Changes to a nanobody modelled against a BON domain-containing protein

The target is a BON domain-containing protein from Planctomycetaceae, possibly a single domain of it: MSATLFVPGPEVLAEQIELAVQSKTGGRVRGLRVHVIDGCVIISGRTSTYYNKQLVTHAAMEAADDALVMNEVEVC

The starting binder is a nanobody, numbered sequentially along its chain like the target: QVQLQESGGGLVQAGGSLRLSCAASGGVSGIYGVAWFRQAPGKAREFAAGINLYFGNTDYEDSVKGRFTISRDNAKNTMYLQMNSLKPEDTAVYYCAASTRRGSGARLEEEEYDYWGKGTQVTVSS

Predicted starting complex, target first:
Amino acid sequence: MSATLFVPGPEVLAEQIELAVQSKTGGRVRGLRVHVIDGCVIISGRTSTYYNKQLVTHAAMEAADDALVMNEVEVC
Amino acid sequence: QVQLQESGGGLVQAGGSLRLSCAASGGVSGIYGVAWFRQAPGKAREFAAGINLYFGNTDYEDSVKGRFTISRDNAKNTMYLQMNSLKPEDTAVYYCAASTRRGSGARLEEEEYDYWGKGTQVTVSS
Repeated sequence: MSATLFVPGPEVLAEQIELAVQSKTGGRVRGLRVHVIDGCVIISGRTSTYYNKQLVTHAAMEAADDALVMNEVEVC
Repeated sequence: QVQLQESGGGLVQAGGSLRLSCAASGGVSGIYGVAWFRQAPGKAREFAAGINLYFGNTDYEDSVKGRFTISRDNAKNTMYLQMNSLKPEDTAVYYCAASTRRGSGARLEEEEYDYWGKGTQVTVSS
């Protein structure tokens, strides 16, 4: 009898985004962290190409409708 | 088809605390936003506190910031308003409101909340 009327919260969303990013980038983002704070999705980590950094943004936007994405992944 | 029921109101002395509860029930899922509005005697109903459940952000009317805290318990389909350091001007009927609209805002226009409770009276005496 415990149907949940409230949508899952930001921790679940962060997990969903992390999985989407890992899948899209083939695991090429090291130290990946996703935080959902104040309506903003903040993503950090390290990767070797700007192409992989751009894939992070695409994956996050696909996983979280209408999110403001701050892609702080470093290319190094 | 969502029903909201407030509880926890009552009479309290200035400086005191109350916790309001808002239990949601019904057959419709997908509540993205919840808020508390209040209506003092002879005044329009005004926003007090809100939360976007999807992103977790909150918003508060300036006069209650630091004293009121909105929270939720998803397993119980219940929202809470913890009210501390109450003042006589906090005297009002408090209404729980819910929205199924997707978006990132924690404070919506009154018309954007689809479901409303019947209200619970909070009276703060000097």

Binding was never measured, and every structure and outcome described here is a computed prediction.

The first variant, V28->M with N57->H, is predicted to loosen the binder's hold on the target. In the starting design, V28 of CDR1 grazes target L5, and N57 of CDR2 rests against target D38. Both replacements are bulkier, but the variant has no reliable bound structure in which to look for a clash.

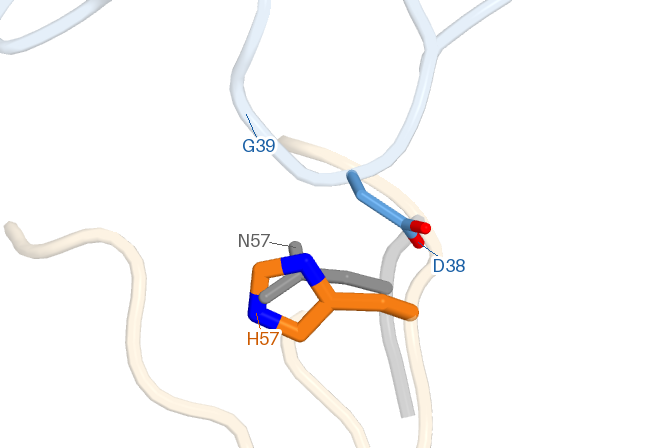
N57->H beside target D38 and G39, with the old side chain gray, the new one orange and target residues blue. Only one of the repeated predictions is pictured each time, with dashes for its possible hydrogen bonds; the discussion ignores those that don't recur across predictions.

Modelled together, V34->I, N57->S and G103->P look like a downgrade. The binder's V34 in CDR1 originally packs against target F6, while G103 in CDR3 has no lasting contact. Isoleucine adds bulk, serine shortens the reach toward target D38 and proline stiffens the loop, but the placement is too uncertain to tell which matters.

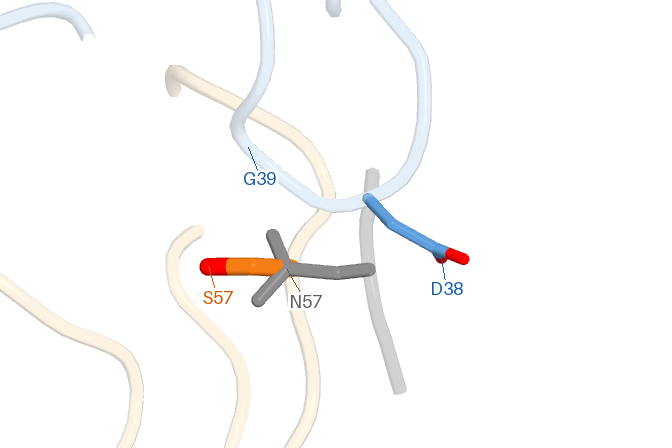
N57->S beside target D38 and G39.

Introducing I31->M, G56->L and R102->Y should weaken binding. The binder's I31 pairs its backbone with target L5 and V7 and leans on L5 and F6, G56 skims target P10, and R102 forms a salt bridge with target D65. Tyrosine cannot supply that charge, which is one possible cost, although the model gives no dependable complex.

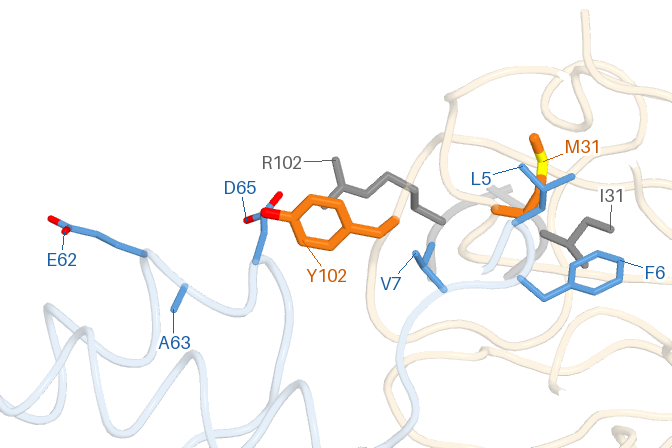
I31->M and R102->Y with target L5, F6, V7, E62, A63 and D65.

The complex bearing Y32->W, L53->M and G56->V is likely looser than that of the starting design. The binder's Y32 and L53 originally cover target V7 and F6, respectively. The replacements remain hydrophobic, so shape may be the difficulty, but the binding geometry is unresolved.

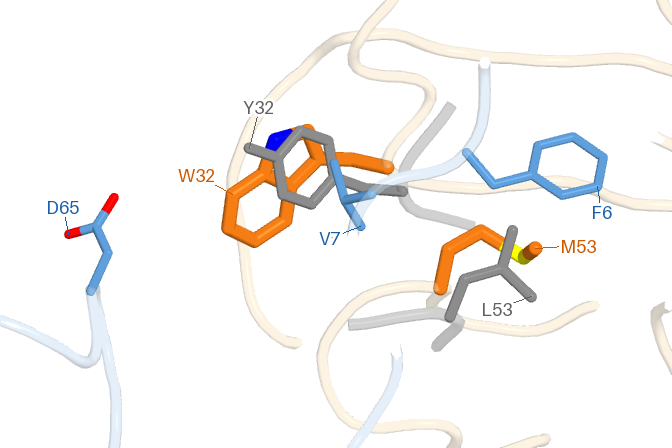
L53->M and Y32->W with target F6, V7 and D65.

The effect of Y32->K with D114->A is a lower predicted affinity. A flexible, charged chain replaces the ring lying on target V7, while the binder's D114 in CDR3 has no regular partner to lose. Poorer cover for the valine is a plausible cause, though no trustworthy arrangement emerges to confirm it.

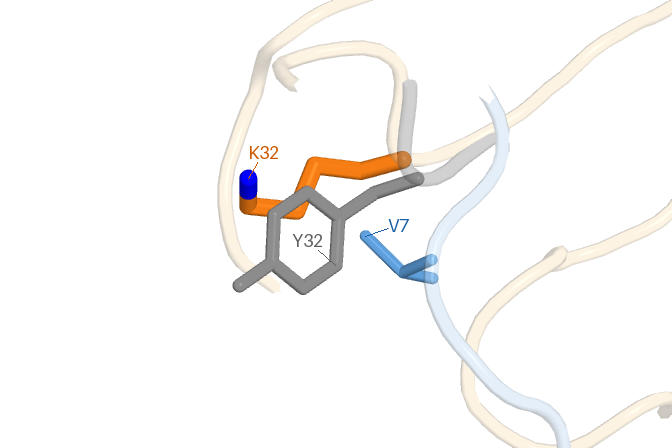
Y32->K near target V7, with the variant laid onto the earlier design's pose.

L53->E with N57->I leaves the modelled hold looser. Glutamate puts a charge where leucine meets the nonpolar ring of target F6, and isoleucine removes a polar group beside target D38. Either could be unfavorable, and again the binder cannot be placed with confidence.

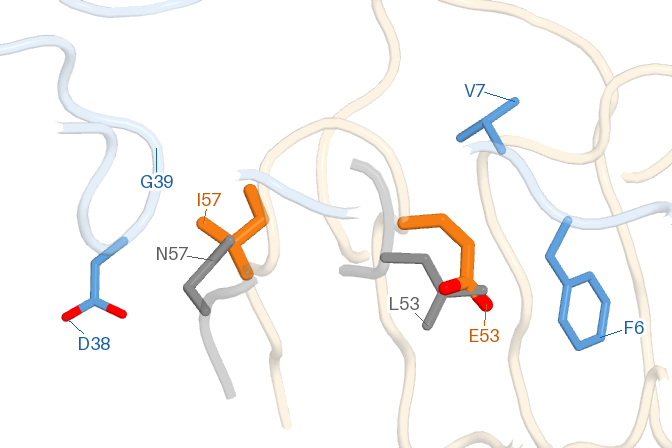
L53->E and N57->I with target F6, V7, D38 and G39.

In the model, F55->W with N57->T makes little difference. The binder's W55 keeps the phenylalanine's contacts with target L13, G39 and A67 and extends to V36, while T57 still rests on target D38. In the framework, R72 gains a hydrogen bond to the backbone of target V7, and N77 reaches target T4. The site seems to accept a larger ring, but the starting design remains the current lead.

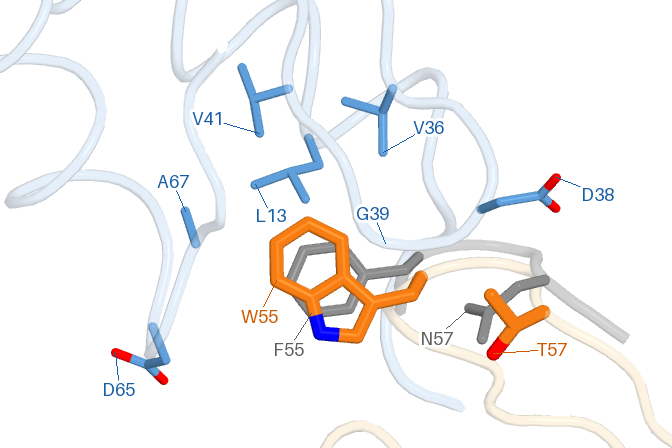
F55->W and N57->T with target L13, V36, D38, G39, V41, D65 and A67.

Introducing V34->L alone should leave binding about the same. Leucine lies against target F6 as valine does, suggesting that either aliphatic side chain serves. The current lead is unchanged.

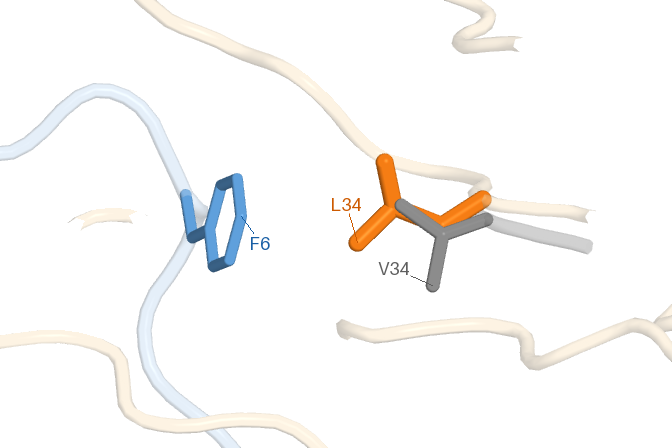
V34->L beside target F6.

The complex bearing V34->L, Y54->R and G103->N is likely tighter than that of the current lead. In CDR2, R54 retains the tyrosine's packing against target V7 and L13, and adds a hydrogen bond to the backbone of target A63 and a salt bridge with D65. Neighboring F55 now reaches target A64. Since L34 is neutral alone and N103 finds no lasting partner, arginine is the likeliest contributor, though it is not isolated here. All three changes are carried forward.

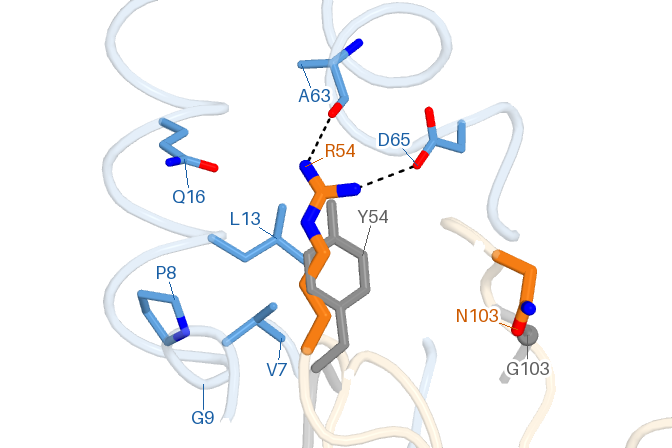
Y54->R and G103->N with target V7, P8, G9, L13, Q16, A63 and D65.

What R54->K does to this binder is lower its predicted affinity. Lysine keeps the contact with target L13 but loses those with V7, A63 and D65. Positive charge alone is evidently insufficient, and arginine's longer reach and broad hydrogen-bonding tip probably let it span the nonpolar and acidic parts of this site.

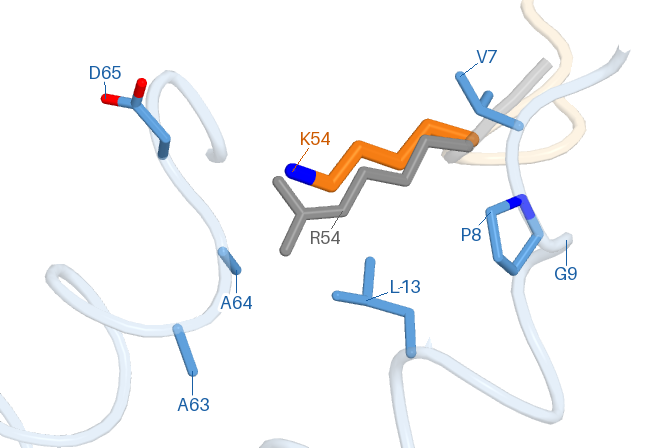
R54->K with target V7, P8, G9, L13, A63, A64 and D65.

G30->S is predicted to tighten the hold on the target. In the current lead, this CDR1 glycine only brushes target L5 and V7, and serine makes no persistent contact. The surroundings shift, however: the binder's A24 meets target F6 and V28 settles on target T4 and L5, while I31 gives up its backbone bond to L5 and its packing on L5 and F6. Serine may act indirectly, by favoring another loop shape. The change joins the current lead.

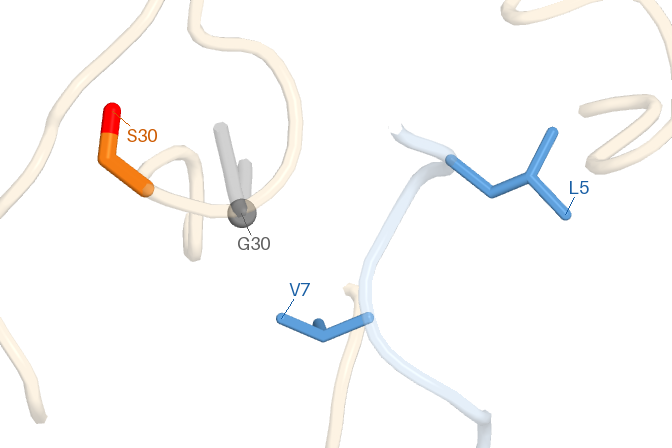
G30->S near target L5 and V7.

When modelled, G56->L looks like a large downgrade. Leucine packs against target P10, which glycine only skims, but the binder's Y32 and R54 both lose target V7, and S104 in CDR3 loses a backbone hydrogen bond to target D66. A bulky side chain here may displace the binder or distort CDR2, consistent with the earlier variants carrying leucine or valine at this position.

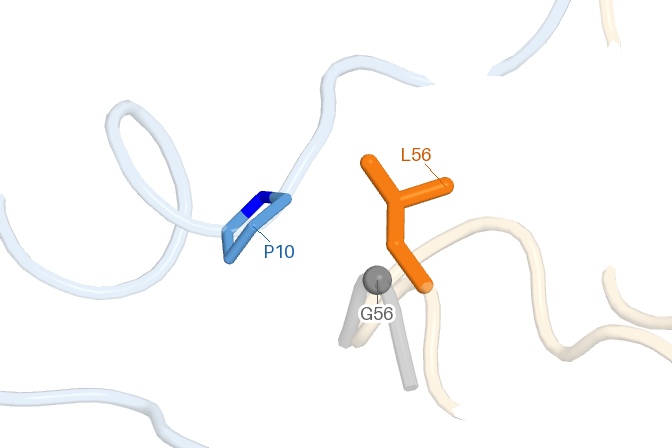
G56->L beside target P10.

Introducing N57->D should make binding much weaker. Asparagine lies against target D38 and G39. Aspartate gains a hydrogen bond to the G39 backbone but brings a negative charge close to D38. The binder's F55 also loses target A64, and S104 its hydrogen bonds to target D66. Because the two side chains are nearly identical in shape, repulsion is the probable cause.

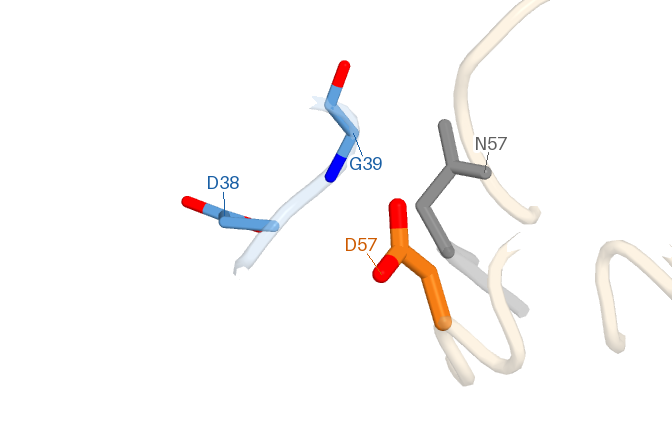
N57->D beside target D38 and G39.

The complex bearing G27->N, R54->L and F55->L is likely far looser than that of the current lead. Binder position 27 remains at the fringe of target T4. L54 keeps only target L13, forfeiting V7 and the polar links to A63 and D65. L55 keeps target G39 and A67 but no longer reaches L13, V36 or A64. The binder's S104 also trades its contacts with target D66 and A67 for a bond to the D66 backbone. The leucines seem too small and nonpolar for these roles, though their effects cannot be separated.

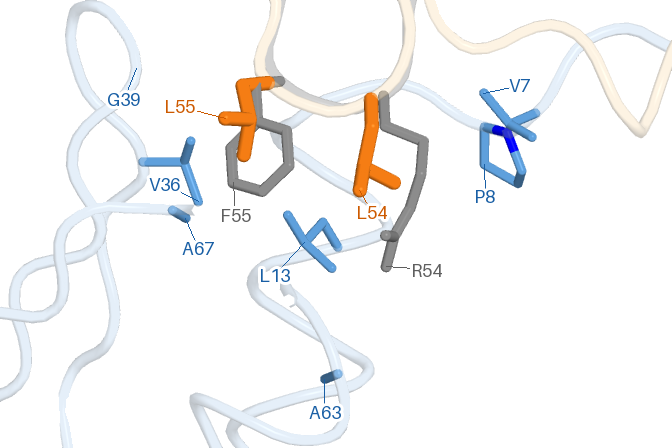
F55->L and R54->L with target V7, P8, L13, V36, G39, A63 and A67.

The effect of S29->Y with N57->I is a sharp fall in predicted affinity. In CDR1, serine lightly touches target T4, L5 and V7, whereas tyrosine packs against M1, A3 and V7. The binder's I57 keeps target D38 and G39, and R72 gains a hydrogen bond to the backbone of target V7. The contacts do not explain the decline, although a nonpolar group beside D38 may contribute.

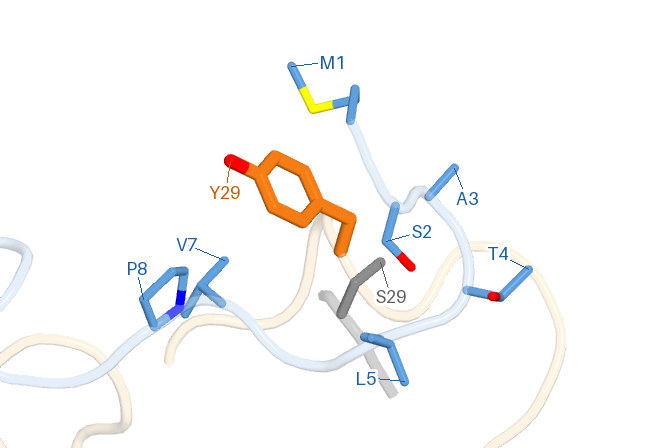
S29->Y with the target's N-terminal residues, M1 to P8.

Together, G27->T, Y32->W and L53->Y leave the predicted hold much looser. The binder's T27 loses the faint contact with target T4, W32 keeps target V7 and reaches D65, and Y53 keeps target F6 but loses V7. Meanwhile V28 leaves target T4, L5 and F6, and I31 regains its contacts with L5 and F6. This largely reverses the rearrangement seen with G30->S, perhaps because the larger side chains disturb CDR1.

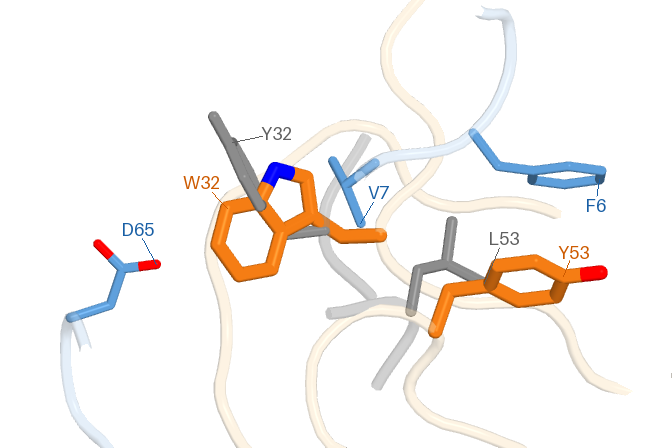
L53->Y and Y32->W with target F6, V7 and D65.

Modelled together, F55->Y and N103->R look like an upgrade. The binder's Y55 preserves the ring's packing against target L13, V36, G39 and A67, and now contacts D65, with hydrogen bonds to that residue and the backbone of A64. R103, like the asparagine, only grazes target D66, and the binder's R54 loses target V7 and its bond to A63. The new hydroxyl is the most visible explanation, but added positive charge near the acidic loop may also help. Both changes enter the current lead.

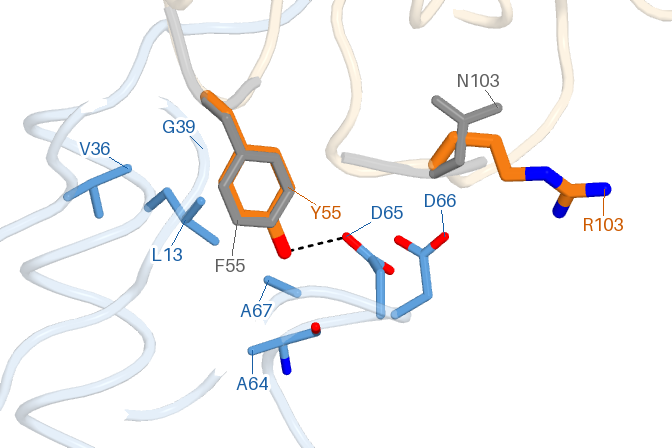
F55->Y and N103->R with target L13, V36, G39, A64, D65, D66 and A67.

Introducing L53->F and R54->G should weaken binding greatly. The binder's F53 still meets target F6, but glycine gives up arginine's packing on target L13, hydrogen bond to Q16 and salt bridge with D65, and merely skirts the surface. Framework N74 loses target F6 and the V7 backbone, and N77 its bond to the F6 backbone. New contacts from binder I31 to target F6 and from R102 to target D65 apparently fail to compensate. The result fits the other replacements of R54, though F53 may share the responsibility.

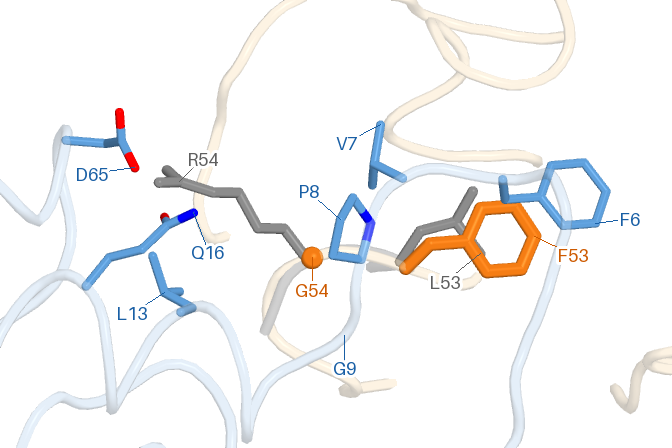
R54->G and L53->F with target F6, V7, P8, G9, L13, Q16 and D65.

The complex bearing Y32->K and Y55->N is likely far looser than that of the current lead. The changes remove the binder's ring on target V7 and the ring that spans target L13, V36 and the A64 to A67 loop. Lost nonpolar packing is a reasonable inference, but the model finds no convincing way to dock this variant.

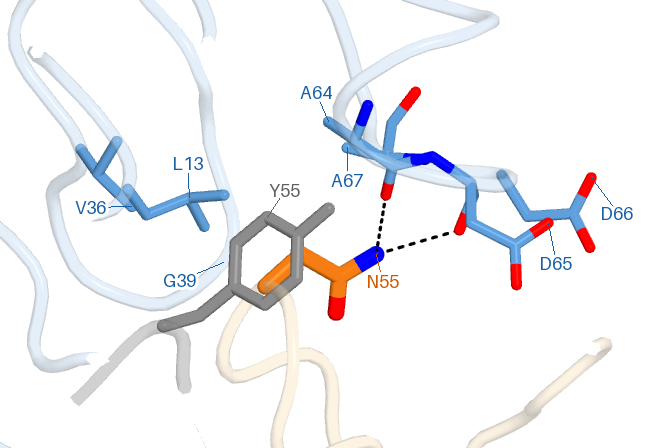
Y55->N with target L13, V36, G39, A64, D65, D66 and A67.

The best design overall carries G30->S, V34->L, Y54->R, F55->Y and G103->R, the last by way of asparagine. It is predicted to bind far better than the starting design, and its interface is modelled with confidence.

Its sequence is: QVQLQESGGGLVQAGGSLRLSCAASGGVSSIYGLAWFRQAPGKAREFAAGINLRYGNTDYEDSVKGRFTISRDNAKNTMYLQMNSLKPEDTAVYYCAASTRRRSGARLEEEEYDYWGKGTQVTVSS

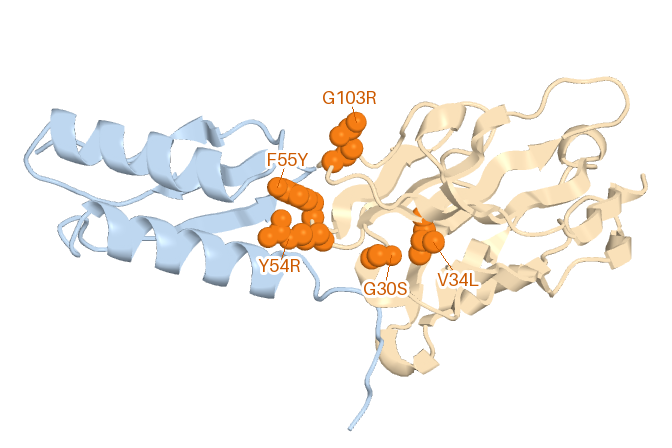
The whole final complex, with the target pale blue, the binder pale orange and side chains that differ from the start as orange spheres.

The predictions favor a binder that grips two parts of this target. Along the target's T4 to V7 segment, F6 is surrounded by the binder's small or aliphatic A24, V28, L34 and L53, while Y32 covers target V7. Framework N74 and N77 hydrogen-bond to the segment's backbone, and serine is preferred to glycine at binder position 30, apparently for loop shape.

Around target L13 and the acidic loop containing D65 and D66, the models favor side chains that combine packing with polar bonding. Binder position 54 does best with arginine, which lies on L13 and reaches Q16 and D65. Position 55 suits an aromatic ring, with tyrosine also bonding to target A64 and D65, and the binder's S104 supplies hydrogen bonds to target D66. Beside target D38, a neutral polar residue such as asparagine suits position 57.

The predictions argue against a negative charge at binder position 57, bulk at 56 and lysine in place of R54. Less certainly, because the changes come in combinations, they disfavor replacing Y32 or L53 and removing the ring at 55. An extra contact is not enough in itself, since several variants gain one and are still predicted to bind more weakly.